The target was a DUF4942 domain-containing protein from Escherichia coli, possibly represented by a single domain. Its site was a largely helical surface with adjoining loops, approached by the first and third helices of a 68-residue minibinder.

Target sequence: SPISFTVIRSTFEQLHQNKDEVFERGVINVFRGLSWNYKTNCPCKFGSKIIVNNLVRWDRWGFHLITGHQVDRLADLERMLHLFSGKPIPDNRENITLRLDDHIQSVQGKEDYEDEMFSIRYFKKGSAHITFRKPELVDRLNDIIAKHYPDMLAV

Starting binder: SIRALAKEVLDKVGKNVGEIINQSPEAKAQFDKTKAAFEDPGTSDQELAELLLALINAQQKFLDENFQ

Co-folded model of the target and the binder:
Amino acid sequence: SPISFTVIRSTFEQLHQNKDEVFERGVINVFRGLSWNYKTNCPCKFGSKIIVNNLVRWDRWGFHLITGHQVDRLADLERMLHLFSGKPIPDNRENITLRLDDHIQSVQGKEDYEDEMFSIRYFKKGSAHITFRKPELVDRLNDIIAKHYPDMLAV
Amino acid sequence: SIRALAKEVLDKVGKNVGEIINQSPEAKAQFDKTKAAFEDPGTSDQELAELLLALINAQQKFLDENFQ
Repeated sequence: SPISFTVIRSTFEQLHQNKDEVFERGVINVFRGLSWNYKTNCPCKFGSKIIVNNLVRWDRWGFHLITGHQVDRLADLERMLHLFSGKPIPDNRENITLRLDDHIQSVQGKEDYEDEMFSIRYFKKGSAHITFRKPELVDRLNDIIAKHYPDMLAV
Repeated sequence: SIRALAKEVLDKVGKNVGEIINQSPEAKAQFDKTKAAFEDPGTSDQELAELLLALINAQQKFLDENFQ
């Protein structure tokens, strides 16, 4: 057999390295884009609530979800939380970007959205307050953030 | 030995990357198949090695598809 102990061991170690390089880098990128760059958010972790900019636009036709980096990062965040919860990751046709967009278009008189993972209040100035409904899952994200930014924990 | 490595991989995949197994029916099916083969003393080292590599590759495929 061409398959040996060394081949299996090195392939398994490659899996662990790829998890660290792909998934955990993704967590850091989402943190930087959604939370780290807003001054009143905690600089070293996701707080129980974060403020994000550029999630919605308000005009004479009402609220609109901005397609772009922030909504994409929110979709990534939703996938990460579901992975930690052990529940199925939402299909792309049922993810937070589509559900939030449907909500905004259907409920123009309200500025609140809620699902299993998030409670979101959005504002005419374009910002949103996102409250995490499952703090134990956020703790898992924050462990990864602390692993990669230990100097950011020193205040 | 291949059997010692199989135990280590099955333990870690079943515990440390268990989220992947829970999320992917393909990876779960491969995990169950490999675990059953490991528990059968008649399974050859060659067969077990092939199943282990398939299991590891199924885990990597899930990560690649969902977290690129």

All structures and effects on binding were computed, and none was measured. Each candidate was made from, and compared with, the best design up to that point, called the template. Edits always refer to the binder.

## Candidate 1: L5K/E8D

The L5K/E8D variant was predicted to bind much more weakly than the template. Binder L5 had packed against target F5, I8 and R9, while binder E8 formed a salt bridge with R9. The variant could not be placed reliably. Lysine may have brought positive charge too near the target arginine, and the shorter aspartate may have failed to reach it.

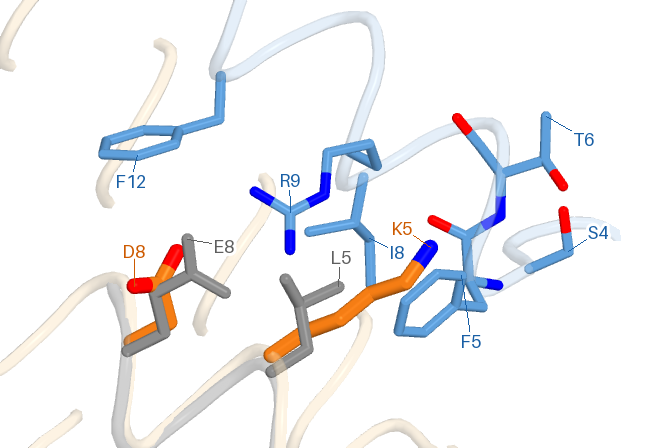
L5K/E8D is overlaid on the earlier pose near target F5, I8 and R9, with old side chains gray, new ones orange and target residues blue. The close-ups each come from a single predicted structure, whose polar contacts are dashed; some don't hold up in repeat predictions, and the text doesn't count them.

## Candidate 2: L5H/I20A/E50D

With L5H/I20A/E50D, the target was expected to find the binder a far looser partner, and no dependable pose emerged. Histidine put a polar ring in place of the leucine against target F5 and I8. Binder I20 had only grazed target L83, and binder E50 had rested on target I3. Lost nonpolar packing was a plausible cause, though no edit was isolated.

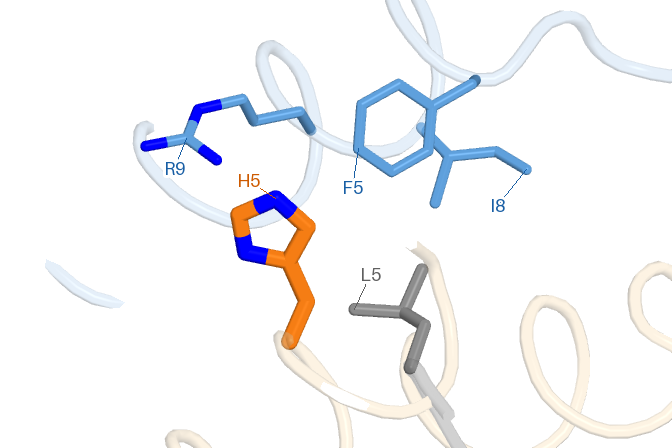
L5H is shown with target F5, I8 and R9.

## Candidate 3: L5M/K12E

For L5M/K12E, predicted affinity fell relative to the template. Methionine kept position 5 nonpolar but made it more flexible, and glutamate reversed the charge of a lysine that had lain against target F12. The binding geometry was uncertain, leaving no new contacts to explain the decline.

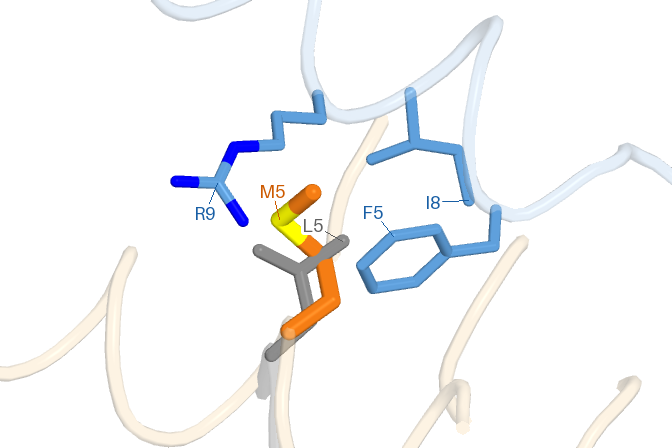
L5M is shown with target F5, I8 and R9.

## Candidate 4: Q23S

Q23S raised predicted binding above the template. The glutamine had packed on target L83 and hydrogen-bonded to the backbone of target K87 and I89; serine kept only the bond to K87. Binder N22 now met target G86 and binder F62 reached target I89, although binder V17 left target K19. The smaller side chain may have let the binder settle against this loop. The variant became the template.

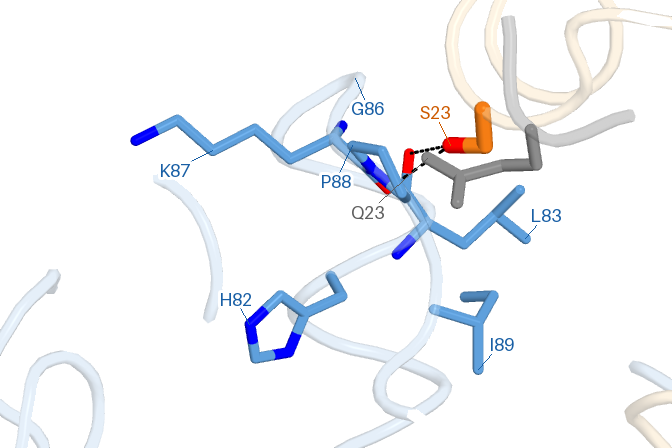
Q23S is shown with target L83, G86, K87 and I89.

## Candidate 5: V9A/V13I/F67T

The computed outcome for V9A/V13I/F67T was a large loss, with no trustworthy pose. Binder V9 had packed against target F12, which binder V13 only brushed. Binder F67 had covered target F23, R79, M80 and L83. A small, polar threonine probably could not replace that ring, although shrinking V9 or enlarging V13 may also have contributed.

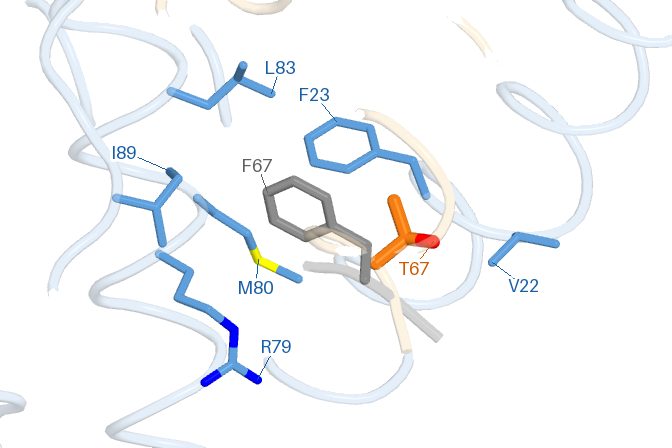
F67T is overlaid on the earlier pose near target F23, R79, M80 and L83.

## Candidate 6: I2E

The I2E variant, set against the template, was a much weaker binder in the prediction. Binder I2 had packed against target F5, and its replacement left the complex without a credible arrangement. This single edit suggested that the target ring needed a nonpolar neighbor and tolerated a carboxylate poorly.

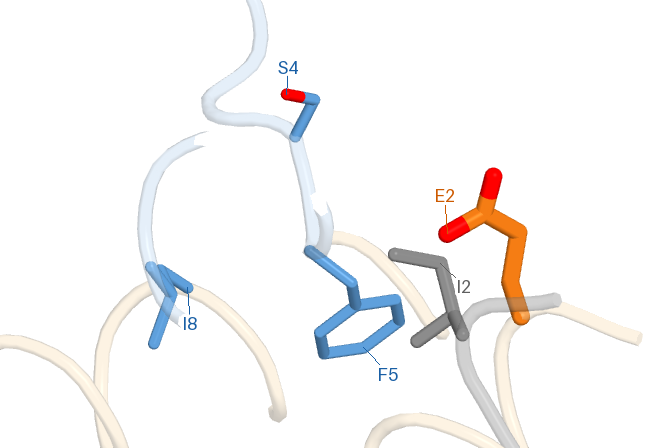
I2E is shown with target S4, F5 and I8.

## Candidate 7: V17F/F62Y

V17F/F62Y was expected to make the binder a far looser partner. Binder V17 had scarcely touched target R140, whereas F17 lay against target L15, H16 and K19. However, Y62 lost the packing of binder F62 on target L83 and I89. Binder E19 also lost its salt bridge to target R140, and binder N22 and S23 let go of the target loop. The added hydroxyl may have been unsuited to that nonpolar patch.

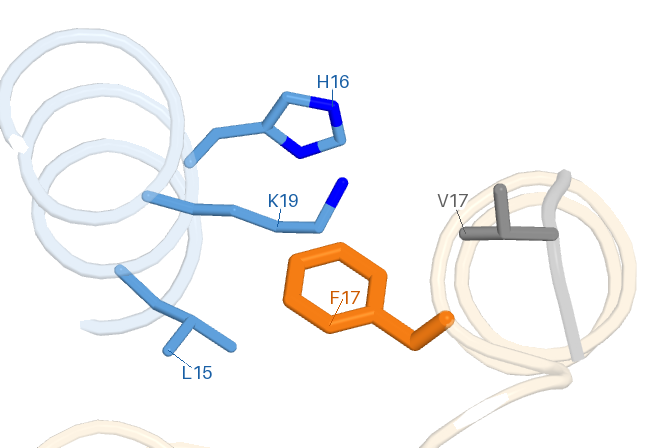
V17F is shown with target L15, H16 and K19, with the old binder laid onto the new pose.

## Candidate 8: I56L/L63I

For I56L/L63I, modelled affinity rose. Binder L56 retained the isoleucine's contacts with target T11, F12 and L15, while binder I63 kept target K19 and added V22. Elsewhere, binder I20 met target K19, binder Q46 met target P2, and binder Q68 formed a backbone hydrogen bond with target R25; binder Q60 stopped packing on target N18. Altered branching probably refined the fit, and both edits were carried forward.

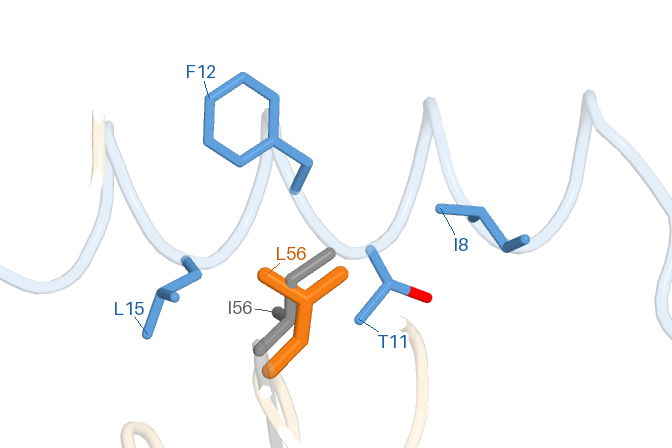
I56L is shown with target T11, F12 and L15.

## Candidate 9: N22F/N57G

N22F/N57G sent predicted binding sharply down, and the pose became unreliable. Binder N22 had sat against target G86, and binder N57 had made only glancing contact with target T11. The bulky ring may have crowded the target loop, or glycine may have destabilized the binder's third helix.

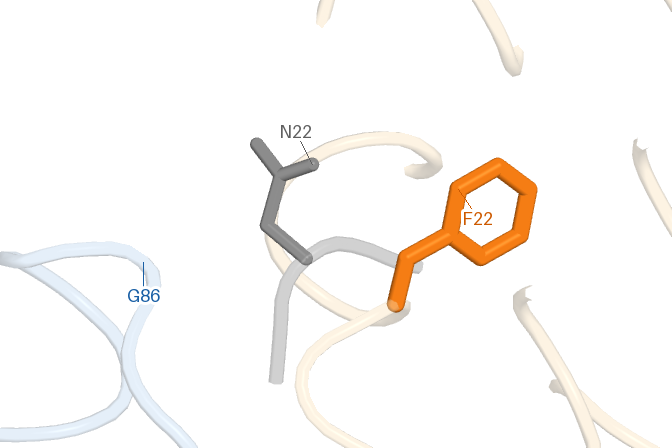
N22F is overlaid on the earlier pose beside target G86.

## Candidate 10: L5M

The predicted outcome for L5M alone was a large loss. Methionine packed against target F5, I8 and R9, just as leucine had. Farther away, binder I20 lost target K19, and binder Q68 lost its backbone hydrogen bond to target R25. The local contacts did not explain the size of the drop.

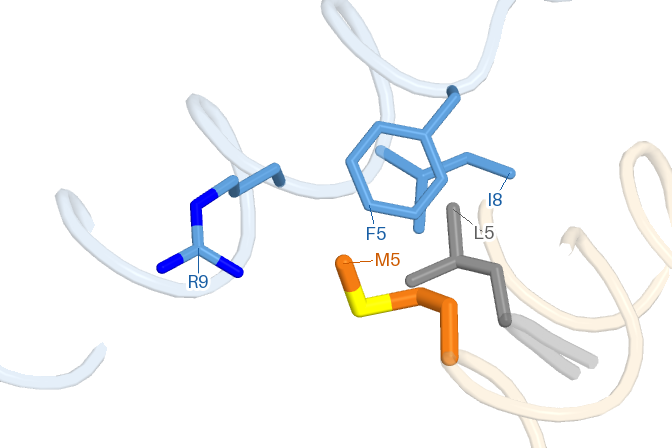
L5M is shown with target F5, I8 and R9.

## Candidate 11: K12E/V17F

The K12E/V17F variant was modelled as a weaker binder than the template. Binder E12 kept the lysine's contact with target F12 and added packing and a hydrogen bond to target H16. Binder F17 engaged target L15, H16 and K19, where valine had held no steady contact. Losses elsewhere may have outweighed these additions: binder L5, I20 and Q46 parted from target R9, K19 and P2, respectively.

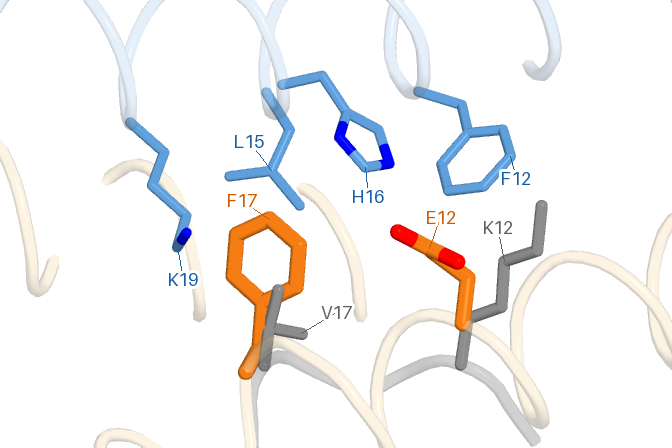
K12E/V17F is shown with target F12, L15, H16 and K19.

## Candidate 12: L53F

With L53F, the target was predicted to find the binder a much looser partner. Binder L53 had fitted against target I3 and T11, but the phenylalanine variant had no well-defined placement. Since both side chains are nonpolar, the larger, rigid ring was probably the wrong shape for the space.

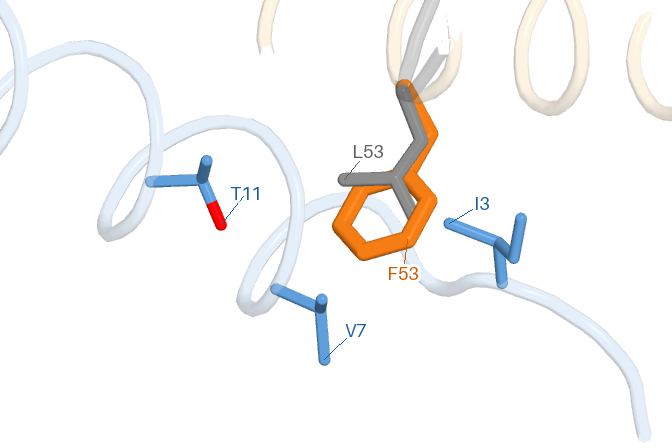
L53F is shown with target I3, V7 and T11.

## Candidate 13: K12G/V17F/E19D

For K12G/V17F/E19D, computed affinity rose. Glycine gave up most of the packing on target F12, while binder F17 again covered target L15, H16 and K19. Binder E19 had only skimmed target L83; D19 packed against it and formed a salt bridge with target R140. Binder N16 gained hydrogen bonds with target H16 and K19, and binder S23 with the backbone of target L83, though binder L5, I20 and Q68 each lost some contact.

V17F had also appeared in candidates that fell, so any benefit apparently depended on its companions. All three edits entered the template.

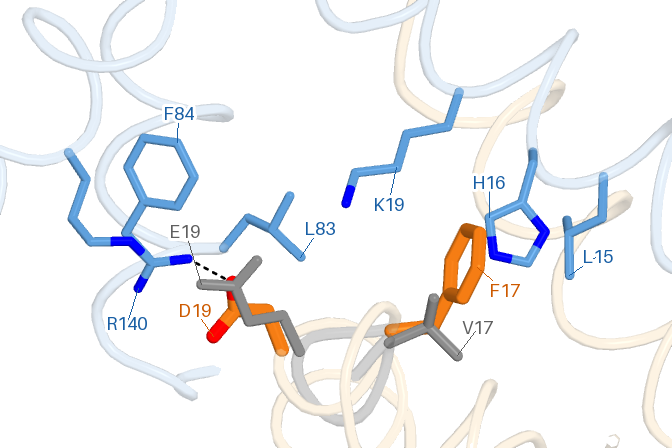
E19D and V17F are shown with target L15, H16, K19, L83 and R140.

## Candidate 14: L52W/F62Y

L52W/F62Y drove modelled binding far below the template, and no convincing complex formed. Binder L52 had packed against target I8, and binder F62 against target L83 and I89. Tryptophan may have been too large. Tyrosine at position 62 had now accompanied a large decline twice, though never as the sole edit.

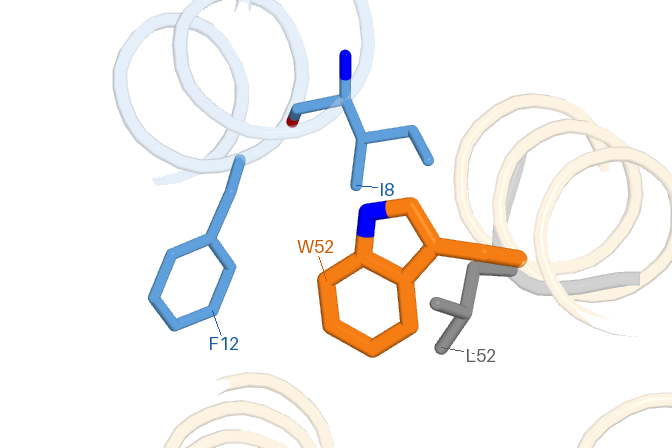
L52W is overlaid on the earlier pose near target I8 and F12.

## Candidate 15: N22K/E50D

The predicted outcome for N22K/E50D was about even, and the template was retained. Binder K22 preserved the contact with target G86, whereas the shorter D50 no longer reached target I3. Binder A49 also left I3, and binder L53 shifted from target I3 and T11 to V7 and I8. This repacking may have compensated for the losses.

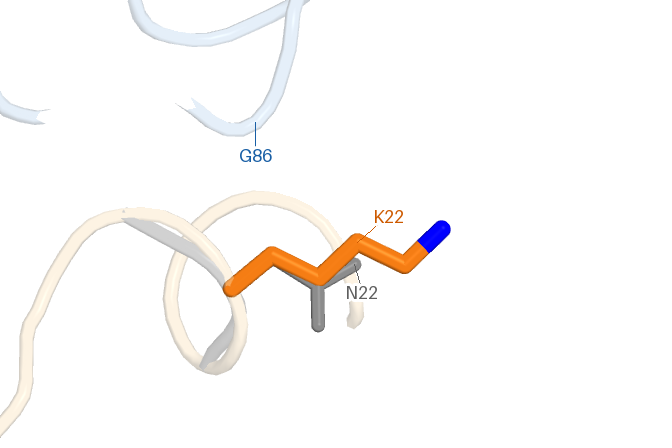
N22K is shown with target G86.

## Candidate 16: G12S/L56Q/Q68E

The G12S/L56Q/Q68E variant was expected to bind much more weakly, and its pose was unresolved. Binder G12 and Q68 had been marginal contacts of target F12 and V22, respectively, but binder L56 had packed against target T11 and F12. Placing a polar amide against that aromatic ring was the likeliest cause, although it was not tested separately.

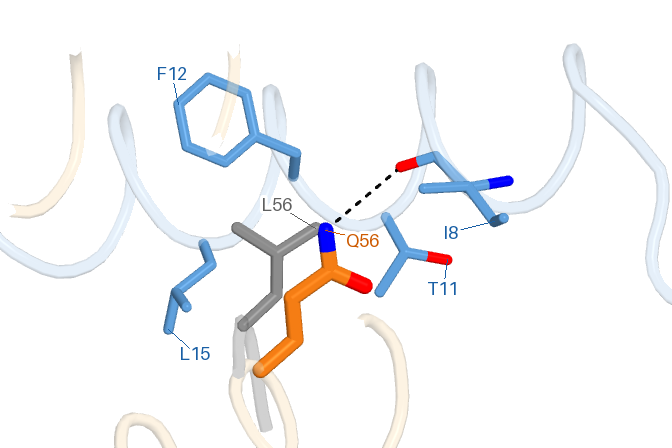
L56Q is shown with target I8, T11, F12 and L15.

## Candidate 17: L5M/D64Y

L5M/D64Y was predicted to make the binder a tighter partner. Binder M5 kept target F5 and I8 and regained R9. Binder D64 had made no lasting contact, whereas Y64 packed against target N18 and V22 and hydrogen-bonded to N18, which binder Q60 ceased to pack on. Tyrosine's ring and hydroxyl appeared to suit this mixed surface. L5M alone had fared poorly, pointing toward D64Y, but on a different template, so the credit remained uncertain. Both edits were kept.

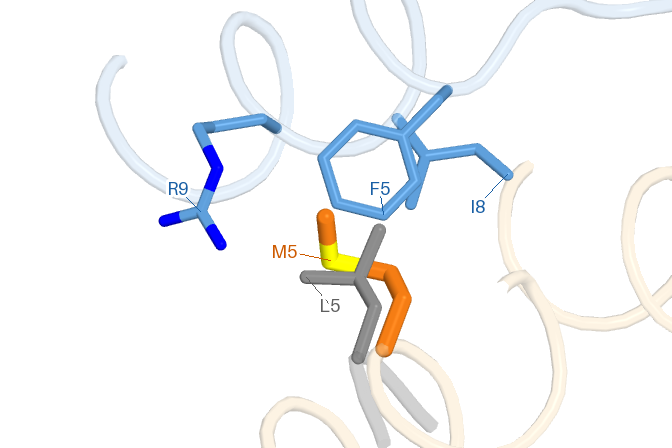
L5M is shown with target F5, I8 and R9.

## Candidate 18: G12M/V13N

For G12M/V13N, predicted affinity fell steeply. Binder M12 restored packing on target F12, while N13 lost the light contacts of binder V13 with target F12 and L15. Asparagine may have disrupted a nonpolar face or weakened the helix, but these modest contact changes did not account for so large a decline.

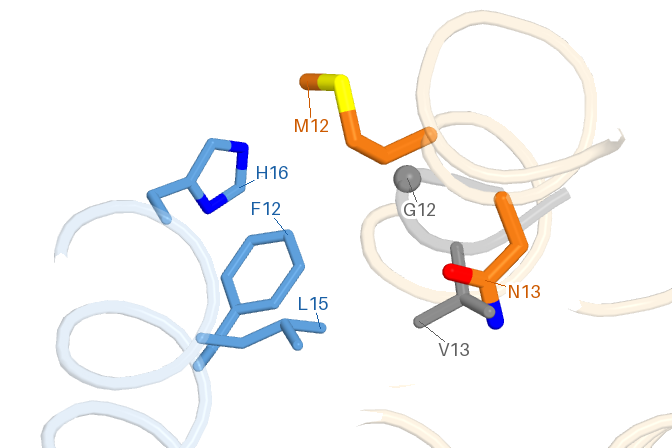
G12M/V13N is shown with target F12, L15 and H16.

## Final design and target preferences

Candidate 17 was the best design overall, carrying L5M/K12G/V17F/E19D/Q23S/I56L/L63I/D64Y. It was predicted to bind far better than the starting design, and its interface was modelled with confidence.

Final binder: SIRAMAKEVLDGVGKNFGDIINSSPEAKAQFDKTKAAFEDPGTSDQELAELLLALLNAQQKFIYENFQ

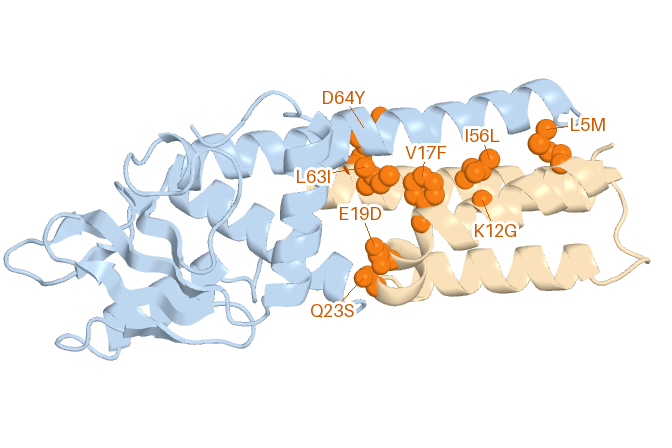
The final complex is shown with the target pale blue, the binder pale orange and side chains that differ from the start as orange spheres.

The predictions favored aliphatic side chains at binder positions 2, 5, 9, 52, 53 and 56, against the stretch of target from I3 to F12, with leucine or methionine at position 5 depending on context. They favored keeping binder F62 against target L83 and I89, and binder F67 against target F23, R79, M80 and L83. Binder F17 on target L15, H16 and K19, and binder I63 and Y64 near target V22, were supported only in combination with other edits.

The favored polar contacts were acidic binder residues at positions 8 and 19, facing target R9 and R140, a small serine at position 23 bonding to the target loop backbone, and hydrogen bonds from binder Q60 and Y64 to target N18. The clearest things to avoid were a negative charge at binder position 2 and an aromatic ring at 53. Combined edits also argued, less directly, against polar residues at 5, 13, 56 and 67, large rings at 22 and 52, and tyrosine at 62.